The target is a polymerase/histidinol phosphatase N-terminal domain-containing protein, or possibly one domain of it: MTLPRINLHIHSNFSDGKNSIQQIVEGALKRKLNYIAITDHYTDSWKSWVSSLEDDNIISEYLEEITFCQNYLRNNNKHLIIQKGLEVDLGSSEQFVKRIQPYEFDLILFEYLQTLEGIAFVRNVINFWKKLPNDGIKFPILGLAHFDPSYFIYGNTDILIQFLKKFNIYFEFNPRYPQFYSPQYESFFEKIRDNHIPVGIGSDSHSIASIDNLDEPLEMIKYYNLERNLQILIDTLEARNKF

The starting design is a 71-residue minibinder: DLWTEEQKEAFKARVEEAKREVEELKAAGQLTPELAQRYWDQGLDFASEVKDHGGSDENREALAALLEALR

Computed backbone of the complex, before any changes:
């Protein structure tokens, strides 16, 4: 049985990607991907020049487009599942991030976690979200996007690991940032492995040409002996989604 | 930045006291999982104060030391 082809970090033209969500789905089908997530930007940072999902009307259109693709794929028995995703900029205000309706999404990525204050910020947001009415809908999968280990290897590594474990946040391997997976961080990745932190693959693709750049992330997962950690995320995806 | 230097020193002292409490419980074999969880949450509450009030590098170092002691 072959490993499913997974890319949980893709940008559409709802933020700074070049392609419509439908074009991404067509490209993913041609490239035989099995799980994708559309994860457009959610940010109120004035220092950002990227388009983002910053108002409710745009978010509604975004979710409707992904839902259309989900129904199309299911009704036509395609071996591709698309996730309603979001990439949250932790440079944003807490009030702005708390406005997200988490149960509308299948997956939420956090980017730019760089400090202990950021850990506390994400904790406060998750705790707030979990108090919202859910009507029996599952809480989204949480991931840590393109994380640079250098922010935490010199004193805060175990704090980060305990945080990821407590809140069930997966660690992303991302082909755009190979320096974040350098062998100099081997002890960090040993802690990821030994603490059973789920790992996943996300390309941070902004065009369909790169949505199947999965080989290098998979090689690094194998290099660090993280296959079981990847299987944790695969099992979560399979349990939440039925072909 | 909302904190004065005096407030930053007072904050550091609060964090160091929590760390001493954790170390004493560990040495006595009395740091139960339930107590460790409560100090972990207190540590992240301290981190939220730093975010809200703009703490110093020494404040962040004291915070990291507290949370590391809970390992």
């Amino acid at each position: 049985m072959t490993l499913p082809r997974i890319n949980l970090h893709i940008h559409s033209n709802f933020s700074d990607g070049k392609n419509s969500i439908q074009q991404i789905v067509e490209g993913a089908l041609k490239r035989k991907l099995n799980y994708i997530a559309i994860t457009d930007h959610y940010t109120d940072s004035w220092k950002s020049w990227v388009s983002s999902l910053e108002d409710d009307n745009i978010i509604s259109e975004y979710l409707e487009e992904i839902t259309f693709c989900q129904n199309y794929l299911r009704n036509n028995n395609k071996h591709l599942i698309i996730q309603k995703g979001l990439e949250v900029d932790l440079g944003s205000s807490e009030q702005f991030v708390k406005r997200i309706q988490p149960y509308e999404f299948d997956l939420i990525l956090f980017e730019y976690l760089q400090t202990l204050e950021g850990i506390a910020f994400v904790r406060n947001v998750i705790n707030f979200w979990k108090k919202l009415p859910n009507d029996g809908i599952k809480f989204p999968i949480l991931g840590l996007a393109h994380f640079d280990p250098s922010y935490f290897i010199y004193g805060n590594t175990d704090i980060l690991i305990q945080f990821l474990k407590k809140f069930n946040i997966y660690f992303e391997f991302n082909p755009r940032y190979p320096q974040f997976y350098s062998p100099q961080y081997e002890s960090f990745f040993e802690k990821i492995r030994d603490n059973h932190i789920p790992v996943g693959i996300g390309s941070d693709s902004h065009s369909i040409a790169s949505i199947d750049n999965l080989d290098e992330p998979l090689e690094m997962i194998k290099y660090y002996n993280l296959e079981r950690n990847l299987q944790i995320l695969i099992d979560t995806l399979e349990a939440r989604n039925k072909f | 930045d909302l904190w004065t230097e005096e407030q930053k020193e007072a904050f550091k002292a609060r964090v160091e006291e929590a760390k001493r409490e954790v170390e004493e419980l560990k040495a006595a074999g009395q740091l139960t999982p339930e107590l460790a969880q409560r100090y972990w949450d207190q540590g992240l509450d301290f981190a939220s104060e730093v975010k809200d009030h703009g703490g110093s590098d020494e404040n962040r170092e004291a915070l990291a030391a507290l949370l590391e002691a809970l390992r």

The site has two mostly helical stretches. One places hydrophobic Leu116, Ile119 and Phe121 among Glu117, Arg123 and Asn124. The other offers Ile159 and Phe163 alongside Asp158, Gln162 and Lys166. The binder meets them mainly with its second and third helices. Residues numbered up to 71 here are the binder's, and higher numbers are the target's. Every structure and outcome is computed rather than measured. Each mutant is compared with the parent sequence, the best design so far.

## Mutant 1: positions 44 and 64

We begin with Leu44 to Lys and Ala64 to Asp. Leu44 rests against Ile119 and Arg123, with a backbone hydrogen bond to the latter, while Ala64 grazes Leu116, Asn156 and Ile159. Per the model, the pair probably lowers affinity. No reliable pose emerges. Burying charge near hydrophobic residues may be the cost, at either position.

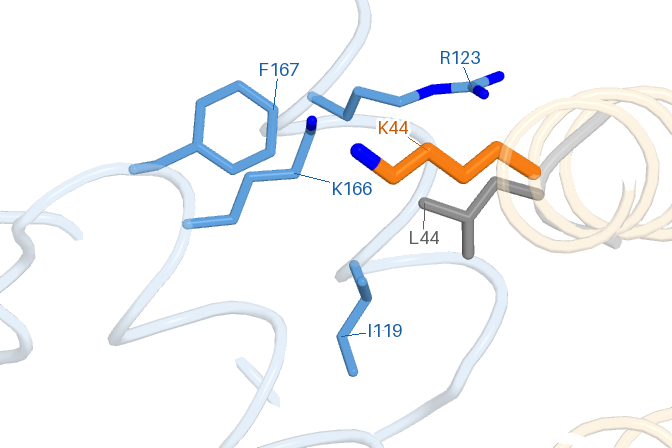
Leu44 to Lys, overlaid on the parent pose near Ile119 and Arg123, with the old side chain gray, the new orange and target residues blue. Each close-up shows one of several predicted models, with close polar atoms joined by dashes; the description keeps to bonds found in a majority of the models.

## Mutant 2: position 48

Ser48 to Asp replaces a hydrogen-bond partner of Asn124. Predicted affinity goes down. The binder's placement becomes uncertain, perhaps because aspartate is larger, charged and unable to donate a hydrogen bond as serine can.

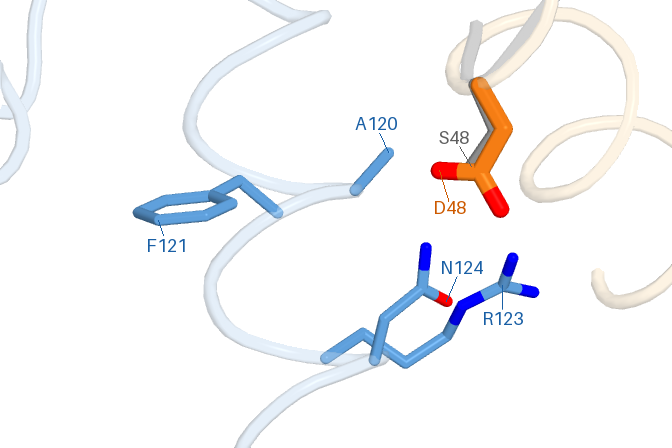
Ser48 to Asp, overlaid on the parent pose near Arg123 and Asn124.

## Mutant 3: positions 60 and 65

Arg60 to Tyr comes with Ala65 to Lys. Arg60 lies against Glu117 in a salt bridge, and Ala65 has no consistent target contact. The model flags a possible affinity loss. It settles on no arrangement; the missing charge pair is a plausible cause, though not isolated.

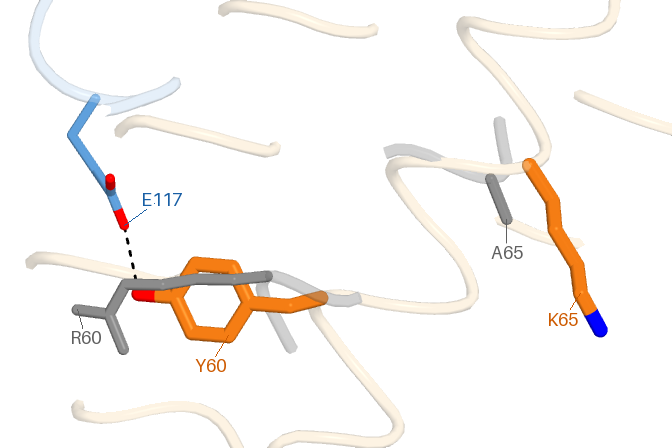
Arg60 to Tyr and Ala65 to Lys, with Glu117.

## Mutant 4: positions 44 and 47

Leu44 to Met changes the residue against Ile119 and Arg123, and Ala47 to Trp enlarges one that skims Leu116, Glu117 and Ala120. The prediction is that binding probably weakens. There is no dependable pose, but tryptophan may be too large here, or methionine may fit less well than leucine.

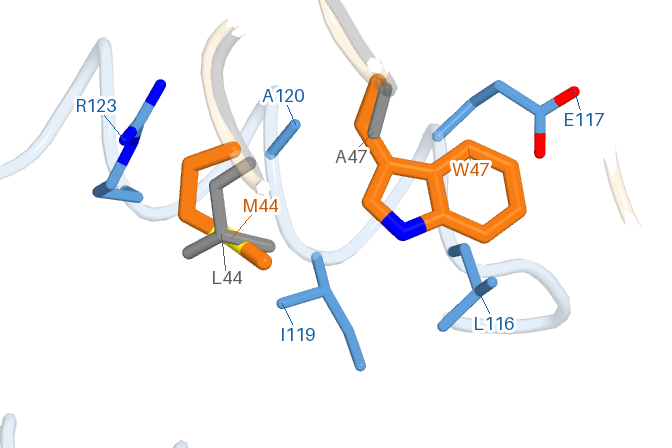
Leu44 to Met and Ala47 to Trp, overlaid on the parent pose near Leu116, Ile119 and Ala120.

## Mutant 5: position 71

Arg71 to Ala trims the terminal residue, which leans on Asp158 and forms a salt bridge with it. Computed affinity rises sharply, and this becomes the parent sequence. Ala71 touches both Asp158 and Ile159. A salt bridge at a flexible terminus may be worth little, and a nonpolar group probably suits Ile159 better.

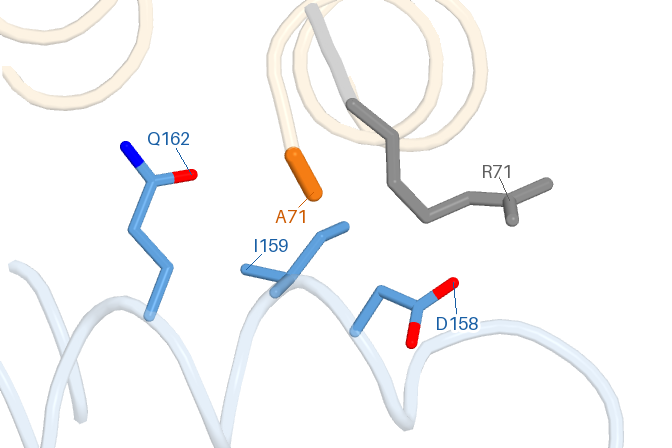
Arg71 to Ala, with Asp158, Ile159 and Gln162.

## Mutant 6: positions 63 and 71

Leu63 to Val shortens a side chain touching Leu116, while Ala71 to Phe extends the one against Asp158 and Ile159. The model signals a possible affinity gain, and both are carried forward. Val63 only brushes Leu116, whereas Phe71 keeps alanine's contacts and adds Gln162. The ring's broader coverage may help, but the two effects are not separated.

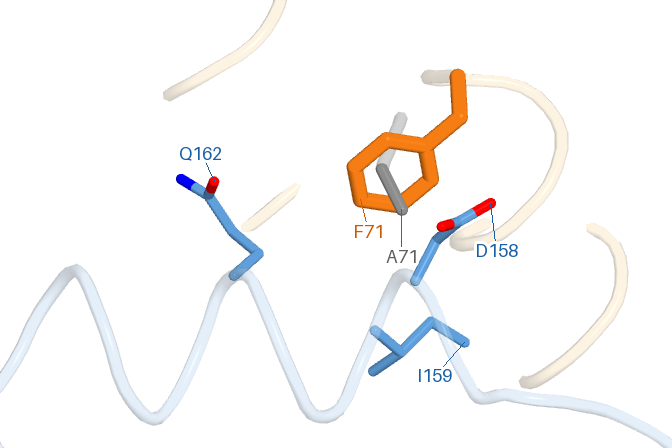
Ala71 to Phe, with Asp158, Ile159 and Gln162.

## Mutant 7: positions 48 and 67

Ser48 to Asp returns, now with Leu67 to Phe, altering partners of Asn124 and Ile159 respectively. Per the model, affinity probably falls a long way. No convincing complex forms. Asp48 was already unfavorable alone, and a ring at 67 may add crowding.

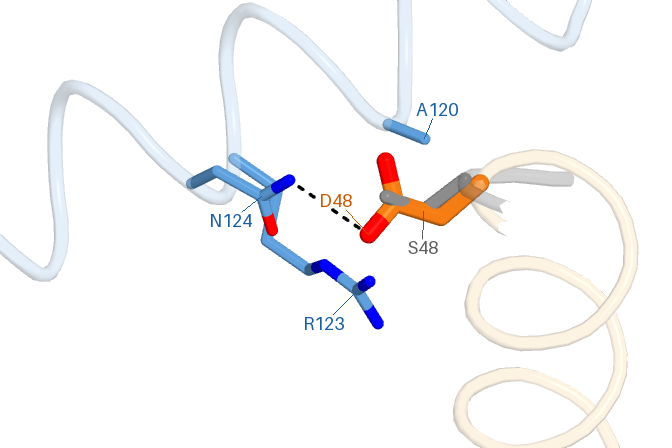
Ser48 to Asp, with Ala120, Arg123 and Asn124.

## Mutant 8: position 71

Phe71 to Asn replaces the ring covering Asp158, Ile159 and Gln162. Expected affinity drops. Asn71 hardly reaches those residues, which suggests that nonpolar packing is what this position contributes.

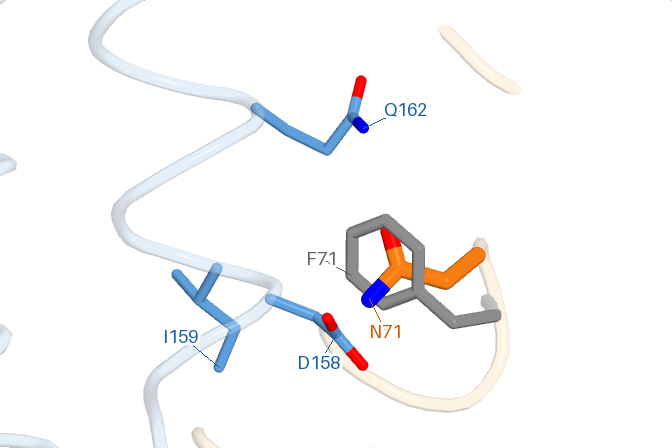
Phe71 to Asn, with Asp158, Ile159 and Gln162.

## Mutant 9: position 40

Trp40 to Met changes the residue spanning Ile159, Gln162 and Phe163. The model suggests little or no change in affinity, and the parent sequence stays. Met40 retains only Ile159. Elsewhere, Gln37 packs against Lys166, Asp41 forms a salt bridge with it, and Leu44 reaches Ala120, while Leu44's backbone bond to Arg123 and Val50's contact with Glu117 disappear. These shifts may balance out.

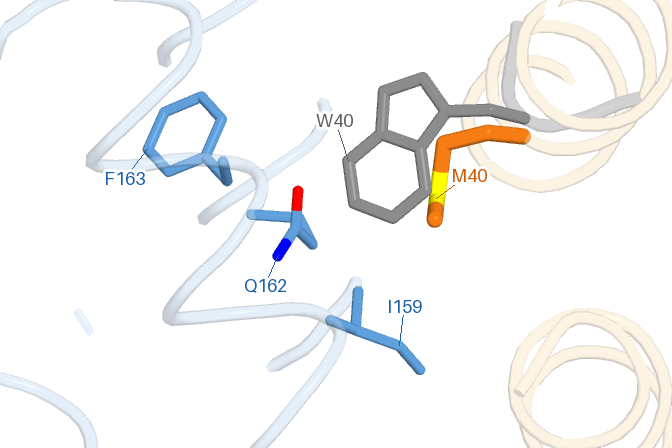
Trp40 to Met, with Ile159, Gln162 and Phe163.

## Mutant 10: positions 45 and 67

Asp45 to Tyr and Leu67 to Tyr replace a salt-bridge partner of Arg123 and a packing partner of Ile159. By the prediction, binding is probably much weaker. The pose is unresolved, and either the lost charge or a bulky, partly polar ring beside Ile159 could be responsible.

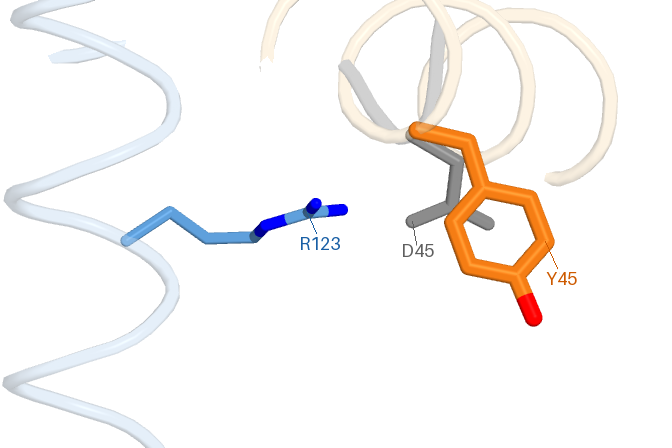
Asp45 to Tyr, overlaid on the parent pose near Arg123.

## Mutant 11: positions 37 and 60

Next are Gln37 to Lys and Arg60 to Trp. In this parent sequence Gln37 just grazes Lys166, and Arg60 pairs with Glu117. Modelled affinity falls steeply. Without a trustworthy pose we can only infer that lysine repels Lys166, that Glu117 misses its positive partner, or both.

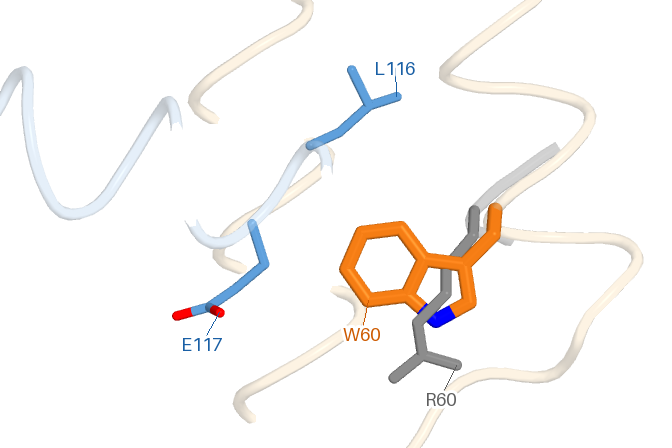
Arg60 to Trp, with Leu116 and Glu117.

## Mutant 12: positions 45 and 68

Asp45 to Trp accompanies Glu68 to Val. Asp45 pairs with Arg123, while Glu68 touches Ile159 and hydrogen-bonds to the Asn156 backbone. The model flags a possible large affinity loss. It cannot place the binder reliably. As in mutant 10, removing the acid at 45 is a suspect, though again not tested alone.

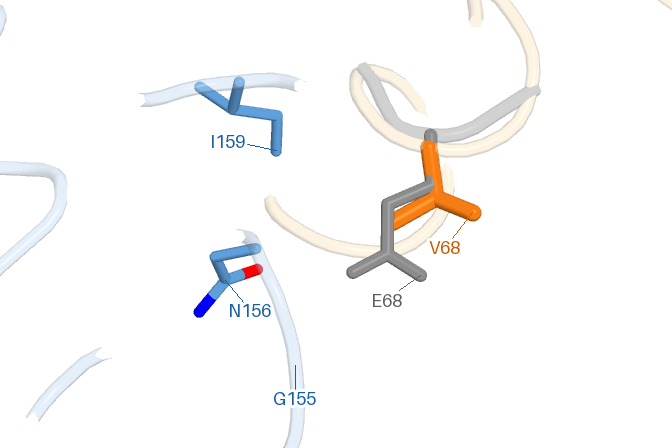
Glu68 to Val, overlaid on the parent pose near Asn156 and Ile159.

## Mutant 13: positions 51 and 71

Lys51 to Tyr alters the residue lying along Glu117 and Phe121, and Phe71 to Lys the one covering Asp158, Ile159 and Gln162. Per the model, affinity is probably far lower. The binding geometry is uncertain. Lys71 runs against that position's apparent nonpolar preference, and Tyr51 may also contribute.

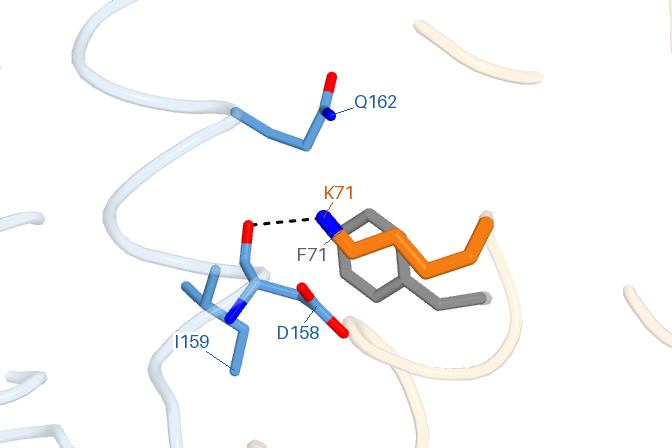
Phe71 to Lys, with Asp158, Ile159 and Gln162.

## Mutant 14: positions 37 and 50

Gln37 to Asp and Val50 to Ile change a glancing contact with Lys166 and a packing contact with Glu117. Predicted affinity goes up, and both mutations enter the parent sequence. Asp37 forms a salt bridge with Lys166 and Ile50 stays against Glu117, while Glu68 loses its bond to the Asn156 backbone. The new charge pair is an attractive explanation, but isoleucine's extra bulk may help too.

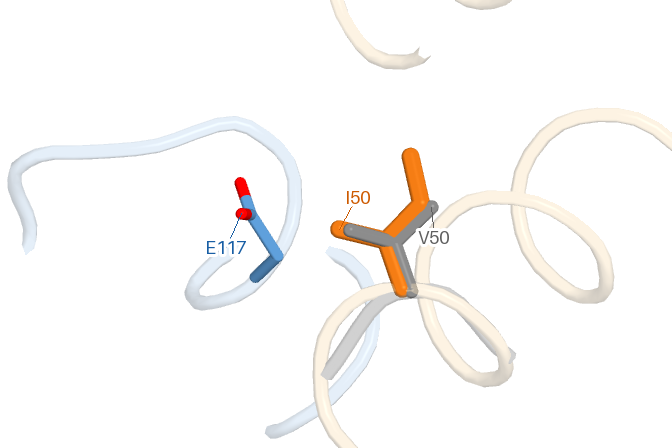
Val50 to Ile, with Glu117.

## Mutant 15: positions 41 and 51

Asp41 to Tyr is combined with Lys51 to Glu. Asp41 holds Arg123 through a salt bridge and a backbone hydrogen bond, and Lys51 contacts Glu117 and Phe121. The calculation points to a possible major loss of affinity. No clear pose results. Arg123 loses an acidic partner and Glu117 gains a like-charged neighbor, either of which could hurt.

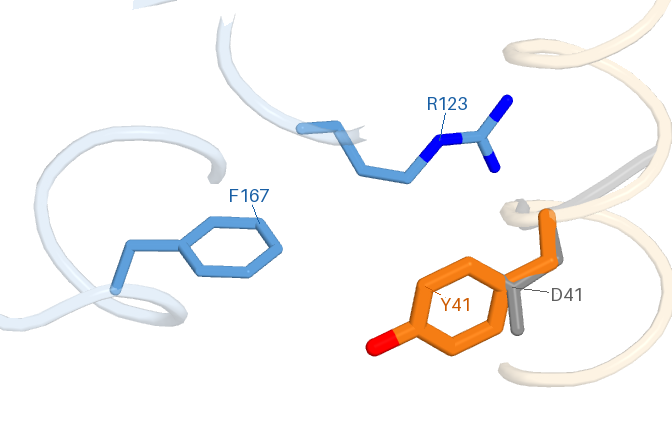
Asp41 to Tyr, overlaid on the parent pose near Arg123 and Phe167.

## Mutant 16: position 40

Trp40 to Ala shortens a side chain now touching Ile159, Gln162, Phe163 and Lys166. According to the model, this probably lowers affinity. Ala40 makes no lasting target contact, although Asp41 gains a salt bridge with Lys166 and Glu68 regains its Asn156 bond. Since methionine was tolerated, the position seems to need hydrophobic reach more than a ring.

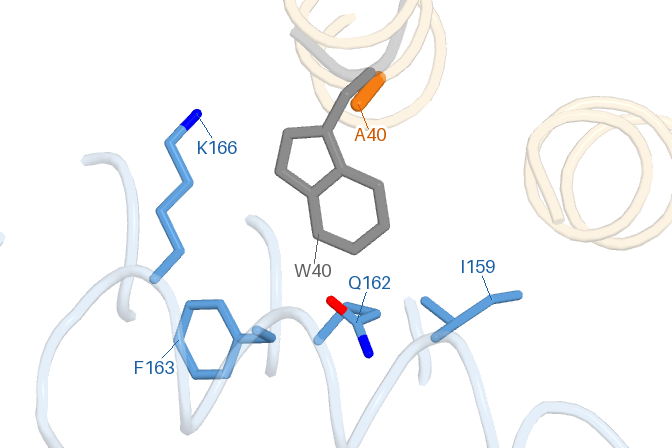
Trp40 to Ala, with Ile159, Gln162, Phe163 and Lys166.

## Mutant 17: positions 37 and 68

Asp37 to Gln comes with Glu68 to Phe. Asp37 pairs with Lys166, and Glu68 rests on Ile159 near the like charge of Asp158. Computed affinity declines. Gln37 hydrogen-bonds to Lys166, Phe68 lies against Asn156, and Trp40 loses its Lys166 contact. Giving up the salt bridge or the Ile159 packing may outweigh any relief of repulsion.

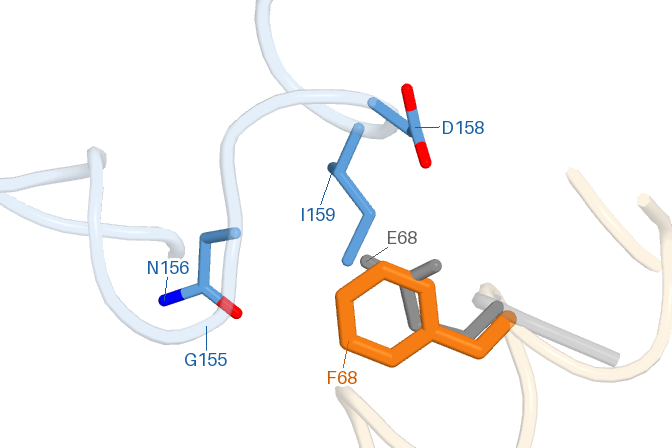
Glu68 to Phe, with Asn156, Asp158 and Ile159.

## Mutant 18: positions 68 and 71

Glu68 to His and Phe71 to Arg change two neighbors of Asp158 and Ile159, the second also touching Gln162. The model indicates a possible affinity loss. His68 keeps Ile159 and hydrogen-bonds to the Gly155 backbone. Arg71 forms a salt bridge with Asp158 but leaves Ile159 and Gln162, probably a poor trade given mutant 5, though histidine's share is unknown.

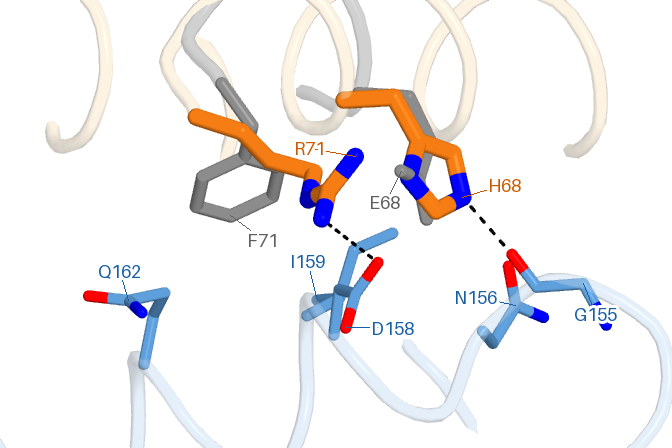
Glu68 to His and Phe71 to Arg, with Gly155, Asp158, Ile159 and Gln162.

## The design and its interface

The best design overall is mutant 14: DLWTEEQKEAFKARVEEAKREVEELKAAGQLTPELADRYWDQGLDFASEIKDHGGSDENREAVAALLEALF

It carries Gln37 to Asp, Val50 to Ile, Leu63 to Val and Arg71 to Phe, and is predicted to bind far better than the start, with a confidently modelled interface.

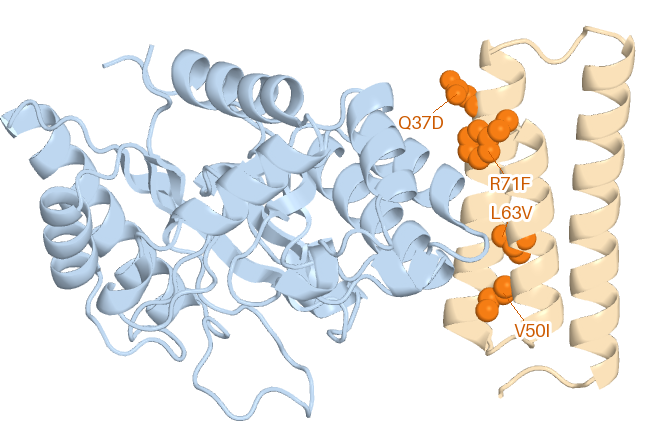
The final complex, with the target pale blue, the binder pale orange and side chains that differ from the start as orange spheres.

The predictions favor hydrophobic cover around the target's Ile159: a long nonpolar side chain at binder position 40 (Trp or Met), leucine at 67 and a nonpolar residue such as Phe at 71. Along the other stretch, the best design sets Leu44 against Ile119, small Ala47 against Leu116 and Ile50 against Glu117, with Ser48 hydrogen-bonding to Asn124.

Around that packing they favor complementary charges: Asp37 for Lys166, Asp41 and Asp45 for Arg123, and Arg60 and Lys51 beside Glu117. These preferences come from paired mutations, so each is less certain individually.

The clearest things to avoid, by these predictions, are alanine at 40, aspartate at 48, and arginine or asparagine at 71, even though arginine offers a salt bridge. More tentatively, avoid adding charge at 44 or 64, putting rings at 47 or 67, and exchanging the charged partners for aromatics.